The target is a ketosteroid isomerase-like enzyme from Alphaproteobacteria.

Target sequence: MRLIRRAALAALLALTGSCSAAPSATEAIERLAHDTYVAAINSNDADTLLADLTDDVVYQAPGAPEVVGKAAVGEWVRSYLATYRTKWEKTSLGFTVAGDWAFERYTYKVADTDKVTGTVITDVGKGINVFRKGKDGKWRVALDGWSSDRPVS

Starting binder: SEIEEIRKILEKLKKVVEETIEVNDIKEPNEPEIYEEYAKLVKELKKVVDKAIEVLDTASEEELEKIEKELEKLAPEIVKAKREMFRKIQKRNQ

Modelled complex:
């Protein structure tokens, strides 16, 4: 009997000790969805990036009409990565889960290096990501809408 | 009482186990090799904890001893699986 108390405390310590405190389910979804997408963008590999998108994904890039569906977004992504080596830094400012959906408000810094000229174009701004949990249990990007903090001129 | 104190500990452990399973179920589909063994062991722990709570007041000394040994076995296995999981995560991030 007394050893059951000790054994139960040891098991509790095993789950909660030595590592950081266990995240909430929302925090786990946020970290996984955010980090997977940023890594996919920074892979500079179109197939890797497209694998993290839903089939009905929408991109709303600055200064351009929205791009709807994975096929059209795929053409956009391949054209972008054919021209540039990109590096994105994204910071989550808030993340909300509602069933199989989640949405995130973020800020970004990007540096795009033209592969032919070596010219570096930078930007800073903000955006919204919408994520959806698929039937396979994976969270993928359903929408990425972003805009620059810099004045149009 | 001692039984009541043990029950409080088991109920806390049950809550932590259930929260851990929820988090693991979120991550495992995306990275199954990294989380699989840890997730399996935590689910085994859930079964033992649920049984312990159910029978704490009524179990024979033999049944309680079996539950104790299962908890004693699982705790170090979970620590090991958790360390291996974090090692794989850190290696992936390098």
């Amino acid at each position: 009997m007394r050893l059951i108390r000790r054994a139960a405390l040891a098991a509790l310590l095993a789950l909660t000790g030595s590592c950081s405190a266990a995240p909430s389910a929302t925090e786990a979804i946020e970290r996984l969805a955010h980090d997977t997408y940023v890594a996919a963008i920074n892979s500079n590999d179109a197939d890797t990036l497209l694998a993290d998108l839903t089939d009905d994904v929408v991109y709303q890039a600055p200064g351009a009409p929205e791009v709807v569906g994975k096929a059209a977004v795929g053409e956009w992504v391949r054209s972008y990565l054919a021209t540039y080596r990109t590096k994105w830094e994204k910071t989550s400012l808030g993340f909300t889960v509602a069933g199989d959906w989640a949405f995130e408000r973020y800020t970004y810094k990007v540096a795009d290096t033209d592969k032919v000229t070596g010219t570096v174009i930078t930007d800073v701004g903000k955006g919204i990501n919408v994520f959806r949990k698929g039937k396979d249990g994976k969270w993928r990007v359903a929408l990425d809408g972003w805009s620059s903090d810099r004045p149009v001129s | 009482s001692e039984i009541e104190e043990i029950r409080k500990i088991l109920e806390k452990l049950k809550k932590v186990v259930e929260e851990t399973i929820e988090v693991n179920d979120i991550k495992e589909p995306n990275e199954p090799e990294i989380y699989e063994e840890y997730a399996k062991l935590v689910k085994e722990l859930k079964k033992v904890v649920d049984k312990a709570i159910e029978v704490l007041d009524t179990a024979s000394e033999e049944e309680l001893e079996k539950i104790e040994k299962e908890l004693e076995k699982l705790a170090p296995e979970i620590v090991k699986a958790k360390r291996e999981m974090f090692r794989k995560i850190q290696k992936r991030n390098q």

All structures and binding effects here are computed predictions, not measurements.

Predicted affinity following K12R+I67Y+L71K turns out lower. In the binder's first helix, Arg12 keeps a positive charge, while in its third, two aliphatic side chains give way to a bulky tyrosine and a charged lysine. Neither this candidate nor the starting design docks convincingly, so there are no trustworthy contacts to compare. The starting design remains the running best.

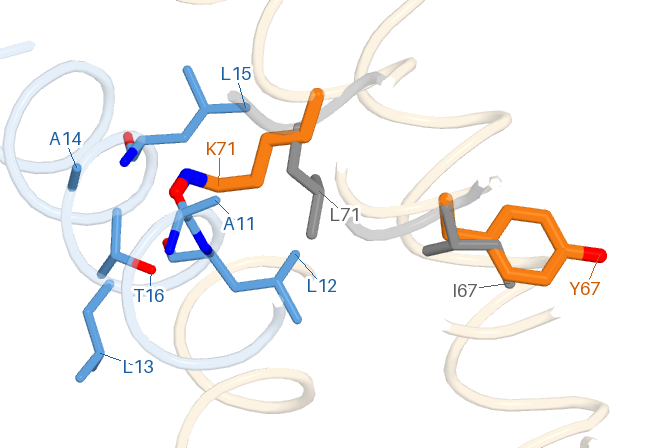
I67Y and L71K with target residues Ala11 to Thr16, the old binder laid onto the new pose; in close-ups, old side chains are gray, new ones orange and target residues blue. Here and below, any dashes link polar atoms that lie close in one sampled model; the text counts only contacts that most of the models share.

Adding L45F+K82D to the starting design should make binding weaker. The binder's second helix takes an aromatic ring in place of Leu45, and its third has a charge reversed at Lys82. Crowding by the ring or loss of the long, positive side chain could each matter, but with the docking still uncertain I cannot choose between them.

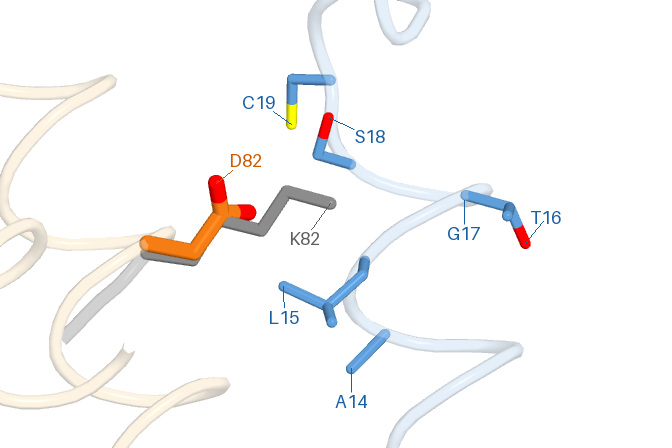
K82D with target residues Ala14 to Cys19.

On E5K, the computed verdict is neutral. This flips a charge near the beginning of the binder's first helix. Glutamate and lysine both suit an exposed helical position, which may be why the swap matters so little. No credible binding mode emerges, and the change is left behind.

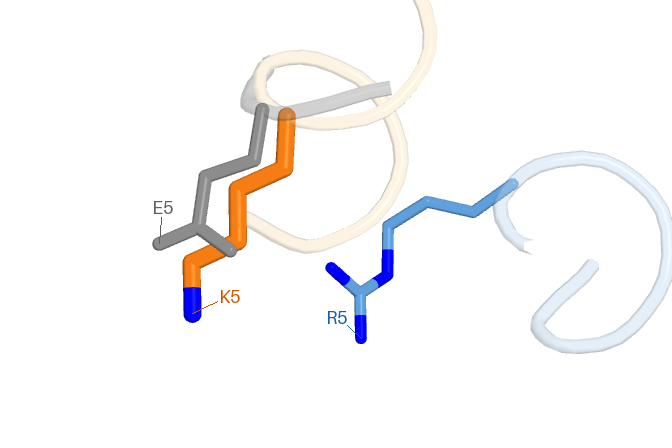
E5K with the target's Arg5.

Let's talk about E68H+L71S. It is predicted to hurt binding. The two positions lie about a turn apart on the binder's third helix. Histidine removes a negative charge, while serine gives up most of leucine's nonpolar surface and is a poorer helix former. Leu71 has now been replaced in two losing candidates, though never alone, and the placement on the target is again unreliable.

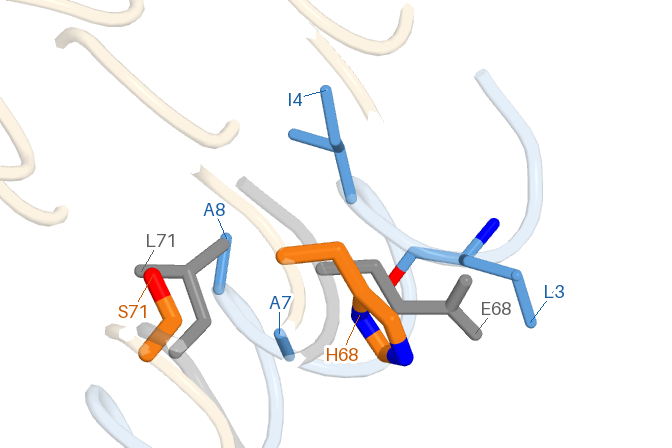
E68H+L71S with the target's Leu3, Ile4, Ala7 and Ala8.

Modelled affinity after I9E+V23M+I78H comes out lower. Methionine lengthens the binder's Val23, and the other changes put polar groups where the first and third helices had isoleucines. Burying a carboxylate or an imidazole without a partner is costly, so I suspect those two, although there is neither a settled complex nor a single change to confirm it.

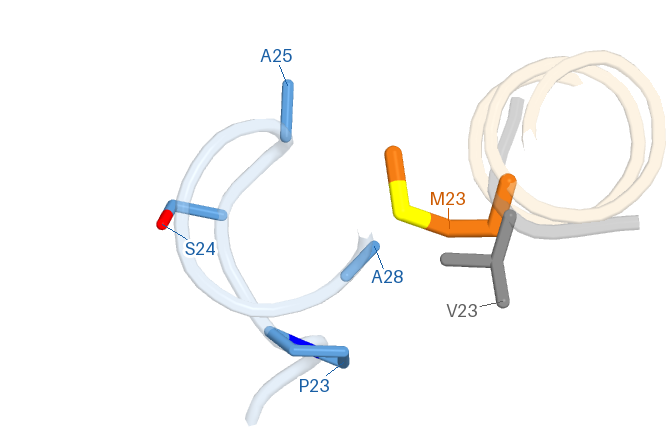
V23M with the target's Pro23, Ser24, Ala25 and Ala28.

Introducing L71K by itself is expected to weaken binding. Here one change does carry the blame, and it could account for the earlier loss with K12R+I67Y+L71K. Taken with the serine candidate, it suggests that this spot on the binder's third helix needs a hydrophobic side chain. Whether that serves the fold or the interface is unclear from such doubtful docking.

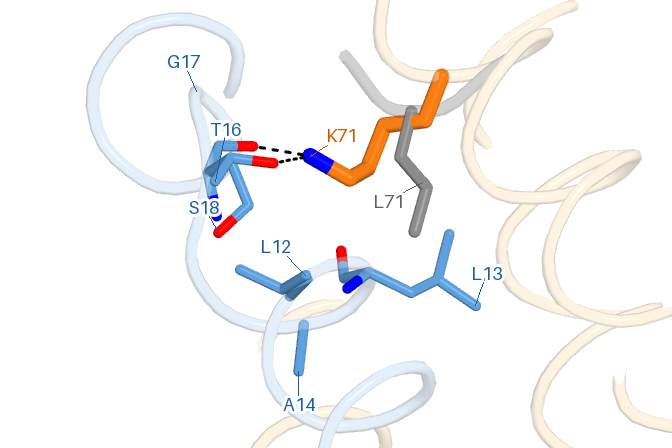
L71K with the target's Leu12 to Ala14 and Thr16 to Ser18, the old binder laid onto the new pose.

For L64V, the prediction is a draw. Valine shortens this side chain in the binder's third helix but keeps it nonpolar, which may make it easy to tolerate. The binder still finds no definite place on the target, and the running best keeps Leu64.

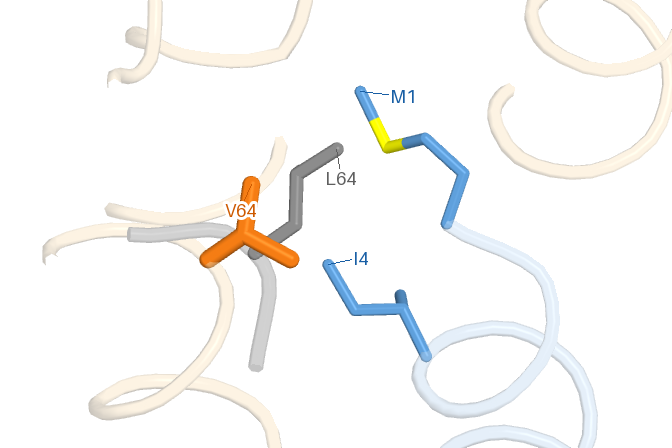
L64V with the target's Met1 and Ile4.

Consider P29K+N30E. It leaves predicted binding about where it was. At the far end of the binder's first helix, a rigid proline and a small amide become two long, oppositely charged side chains. That is a substantial chemical shift, yet it does nothing to settle the complex, and neither change is kept.

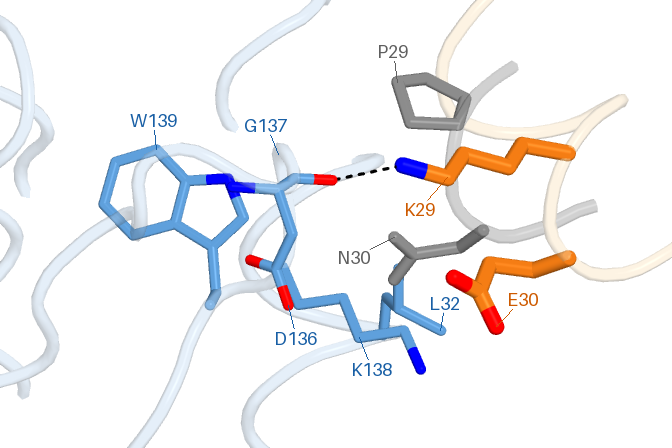
P29K+N30E with the target's Leu32 and Asp136 to Trp139.

Computed affinity with V23T+E72R turns out essentially unchanged. Threonine preserves the branched shape of the binder's Val23 while adding a hydroxyl, and arginine reverses a charge on its third helix. Both may be tolerated, or their effects may cancel; there are no dependable contacts to tell us. The running best stands.

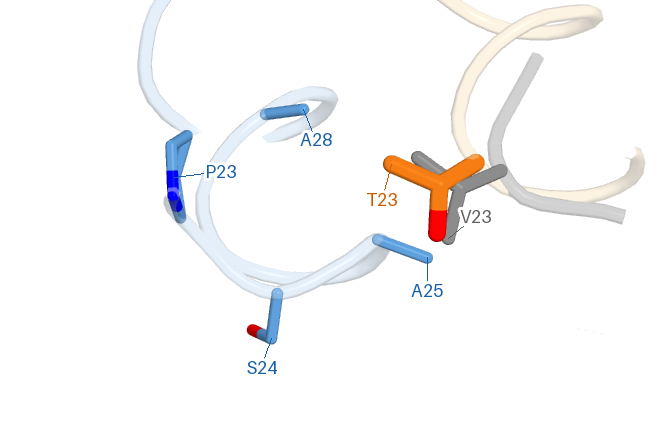
V23T with the target's Pro23, Ser24, Ala25 and Ala28.

Putting L45D+E68M into the binder should make binding weaker. Aspartate brings a short, charged side chain to a hydrophobic position in the second helix, while methionine removes a charge from the third. With the docking unresolved, I can only note that candidates carrying either phenylalanine or aspartate at 45 have lost, so both size and polarity might matter there.

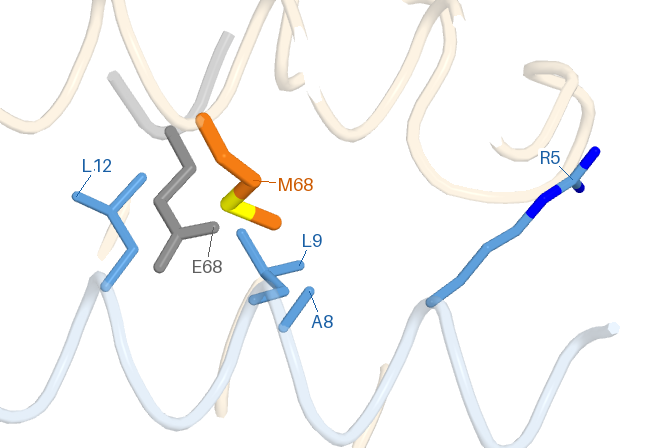
E68M with the target's Arg5, Ala8, Leu9 and Leu12, the old binder laid onto the new pose.

The computed verdict on L56F+E68Y is a loss. Both changes install aromatic rings, on the binder's second and third helices, and the added bulk may be hard to accommodate. Histidine, methionine and tyrosine at 68 have all appeared in losing candidates, but always in company, and no believable interface is available to assign the fault.

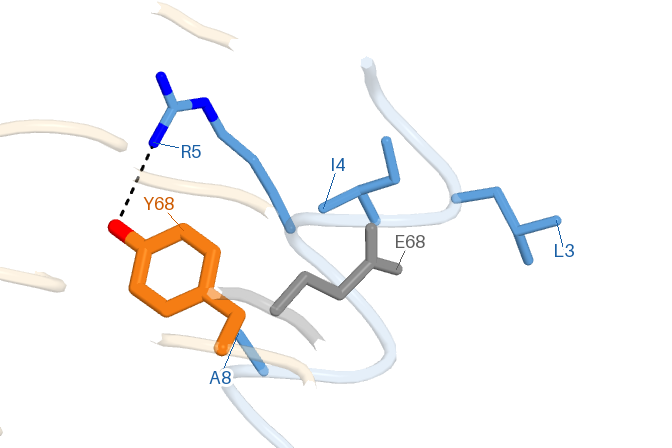
E68Y with the target's Leu3, Ile4, Arg5 and Ala8.

Now take N30L+L45F+E72Q. It hurts binding in the model. The binder's first helix gains a nonpolar leucine, its second a ring, and its third loses a charge. The arrangement on the target remains uncertain. L45F is shared with an earlier loss and is the natural suspect, so this says little about leucine at 30.

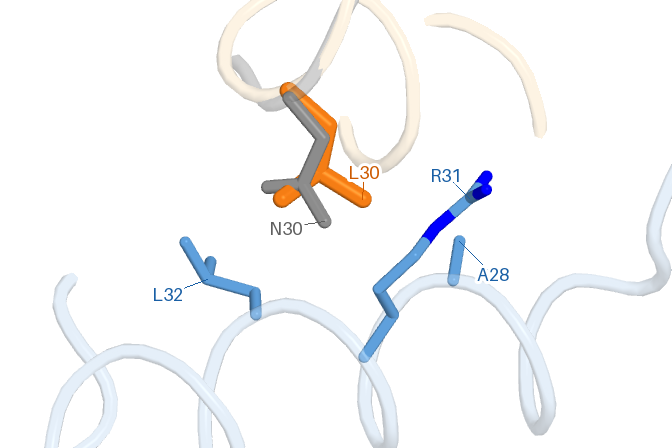
N30L with the target's Ala28, Arg31 and Leu32, the old binder laid onto the new pose.

Predicted affinity following I26V+N30Q turns out higher. Where the starting design had no convincing placement, we now have a defined complex. The binder's Val26, late in its first helix, rests against Ala28 and Ile29 on a target helix. A turn further on, its Gln30 meets the target's Leu32 and Lys138, the latter on a strand. The smaller valine may let the helices sit closer, while glutamine reaches one methylene further than asparagine, but the two effects cannot be separated. Both changes go into the new running best.

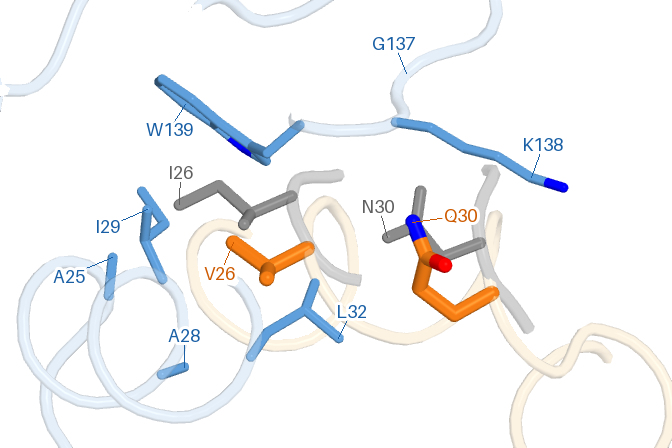
I26V+N30Q with the target's Ala25, Ala28, Ile29, Leu32 and Gly137 to Trp139.

Adding I6V+E31F+E68Q to that design should make binding tighter. The binder's Val6 touches the target's Met1 and Arg5, just as isoleucine did, and its Gln68 keeps glutamate's contacts with Leu3 and Ile4. The clearest difference is in the loop after the binder's first helix, where Glu31 had no lasting partner and Phe31 lies against the target's Leu32.

Covering a leucine with an aromatic ring is a plausible source of the gain, although none of these changes is tested alone. There is also a rearrangement around the target's Met1, which loses the binder's Leu64 and picks up its Leu56. All three changes carry forward into the running best.

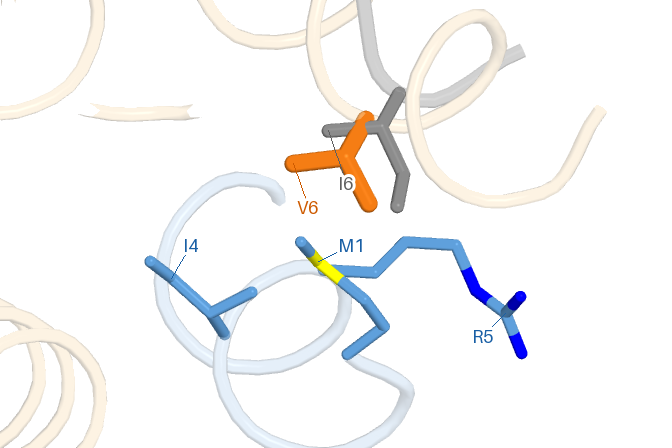
I6V with the target's Met1, Ile4 and Arg5.

For E2Y+V17F, the predicted verdict is a large loss. In the running best, the binder's Glu2 lies against the target's Met1 and its Val17 against Leu15. With aromatic rings at both of these first-helix positions, the defined binding mode disappears. Phenylalanine may be too large for a gap that valine fills, pushing the helices apart, but the tyrosine could also be responsible. Both changes are dropped.

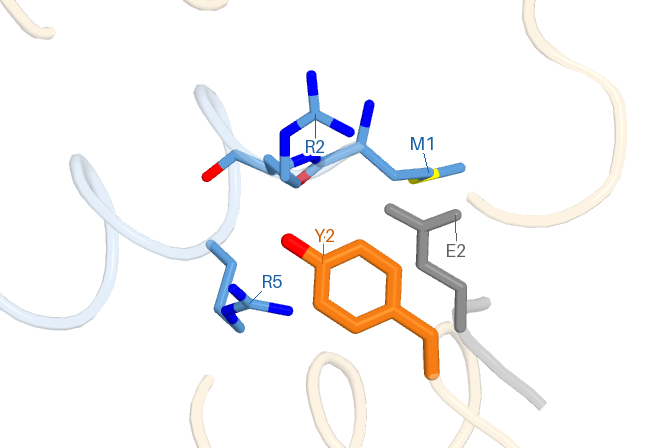
E2Y with the target's Met1, Arg2 and Arg5, the variant laid onto the earlier design's pose.

Let's talk about Q30Y. It is predicted to help binding greatly. In the running best, the binder's Gln30 touches only the target's Leu32. Tyr30 keeps that contact, also lies against Lys138, and forms a hydrogen bond to the backbone of Trp139.

Tyrosine seems to suit this meeting of target helix and strand because its ring can cover leucine and the aliphatic stem of lysine while holding a hydroxyl out to the main chain. Asparagine, glutamate, leucine and glutamine all lack that combination of flat surface and polar reach. As a single change, Q30Y earns the credit, and it is kept.

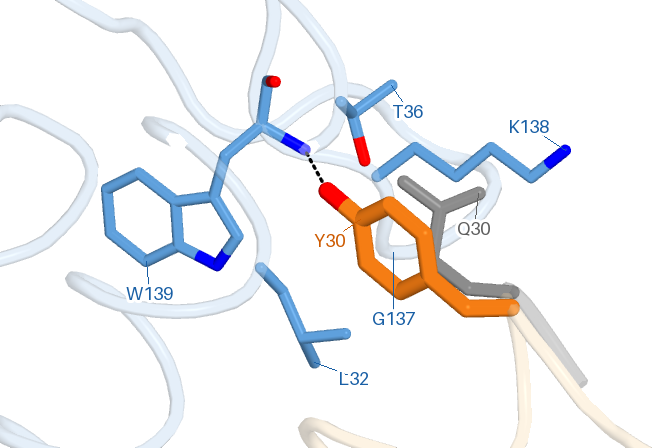
Q30Y with the target's Leu32, Thr36, Gly137, Lys138 and Trp139.

The best design overall therefore carries I6V+I26V+N30Y+E31F+E68Q relative to the start. Its predicted binding is far better, and its interface is modelled with confidence.

Final binder: SEIEEVRKILEKLKKVVEETIEVNDVKEPYFPEIYEEYAKLVKELKKVVDKAIEVLDTASEEELEKIQKELEKLAPEIVKAKREMFRKIQKRNQ

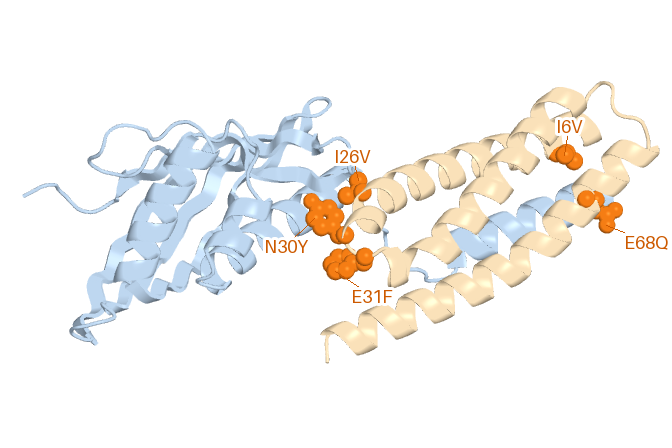
The whole final complex, with the target pale blue, the binder pale orange and side chains that differ from the start as orange spheres.

What the predictions favor is, first, a largely aliphatic cradle for the target's N-terminal helix, which is rich in alanine and leucine. From the binder's first helix, Val6, Ile9, Leu13, Val16 and Val17 follow it from Met1 to Thr16. The second helix sets Leu45 against the target's Ala11 and Leu15. From the third, Leu71 covers Ala7 and Ala8, Ala75 meets Ala10 and Ala11, and Ile78 and Val79 touch Ala14. At either end, the binder's Gln68 lies on Leu3 and Ile4, and its Lys82 hydrogen bonds to the backbone of Leu15.

In hindsight, this suggests why several early candidates lose: they put charged or polar groups on that face, at binder positions 9, 45, 71 or 78. The predictions argue against doing so, most directly at Leu71. More tentatively, they discourage aromatic bulk at 2, 17, 45 and 56, and replacing Lys82 with aspartate.

The place where rings are favored is the second patch, around the target's Leu32 and its Gly137 to Trp139 strand. Here the predictions prefer a compact valine at binder position 26, phenylalanine at 31 and, best supported of all, tyrosine at 30, combining nonpolar packing with a hydrogen bond to the target's backbone.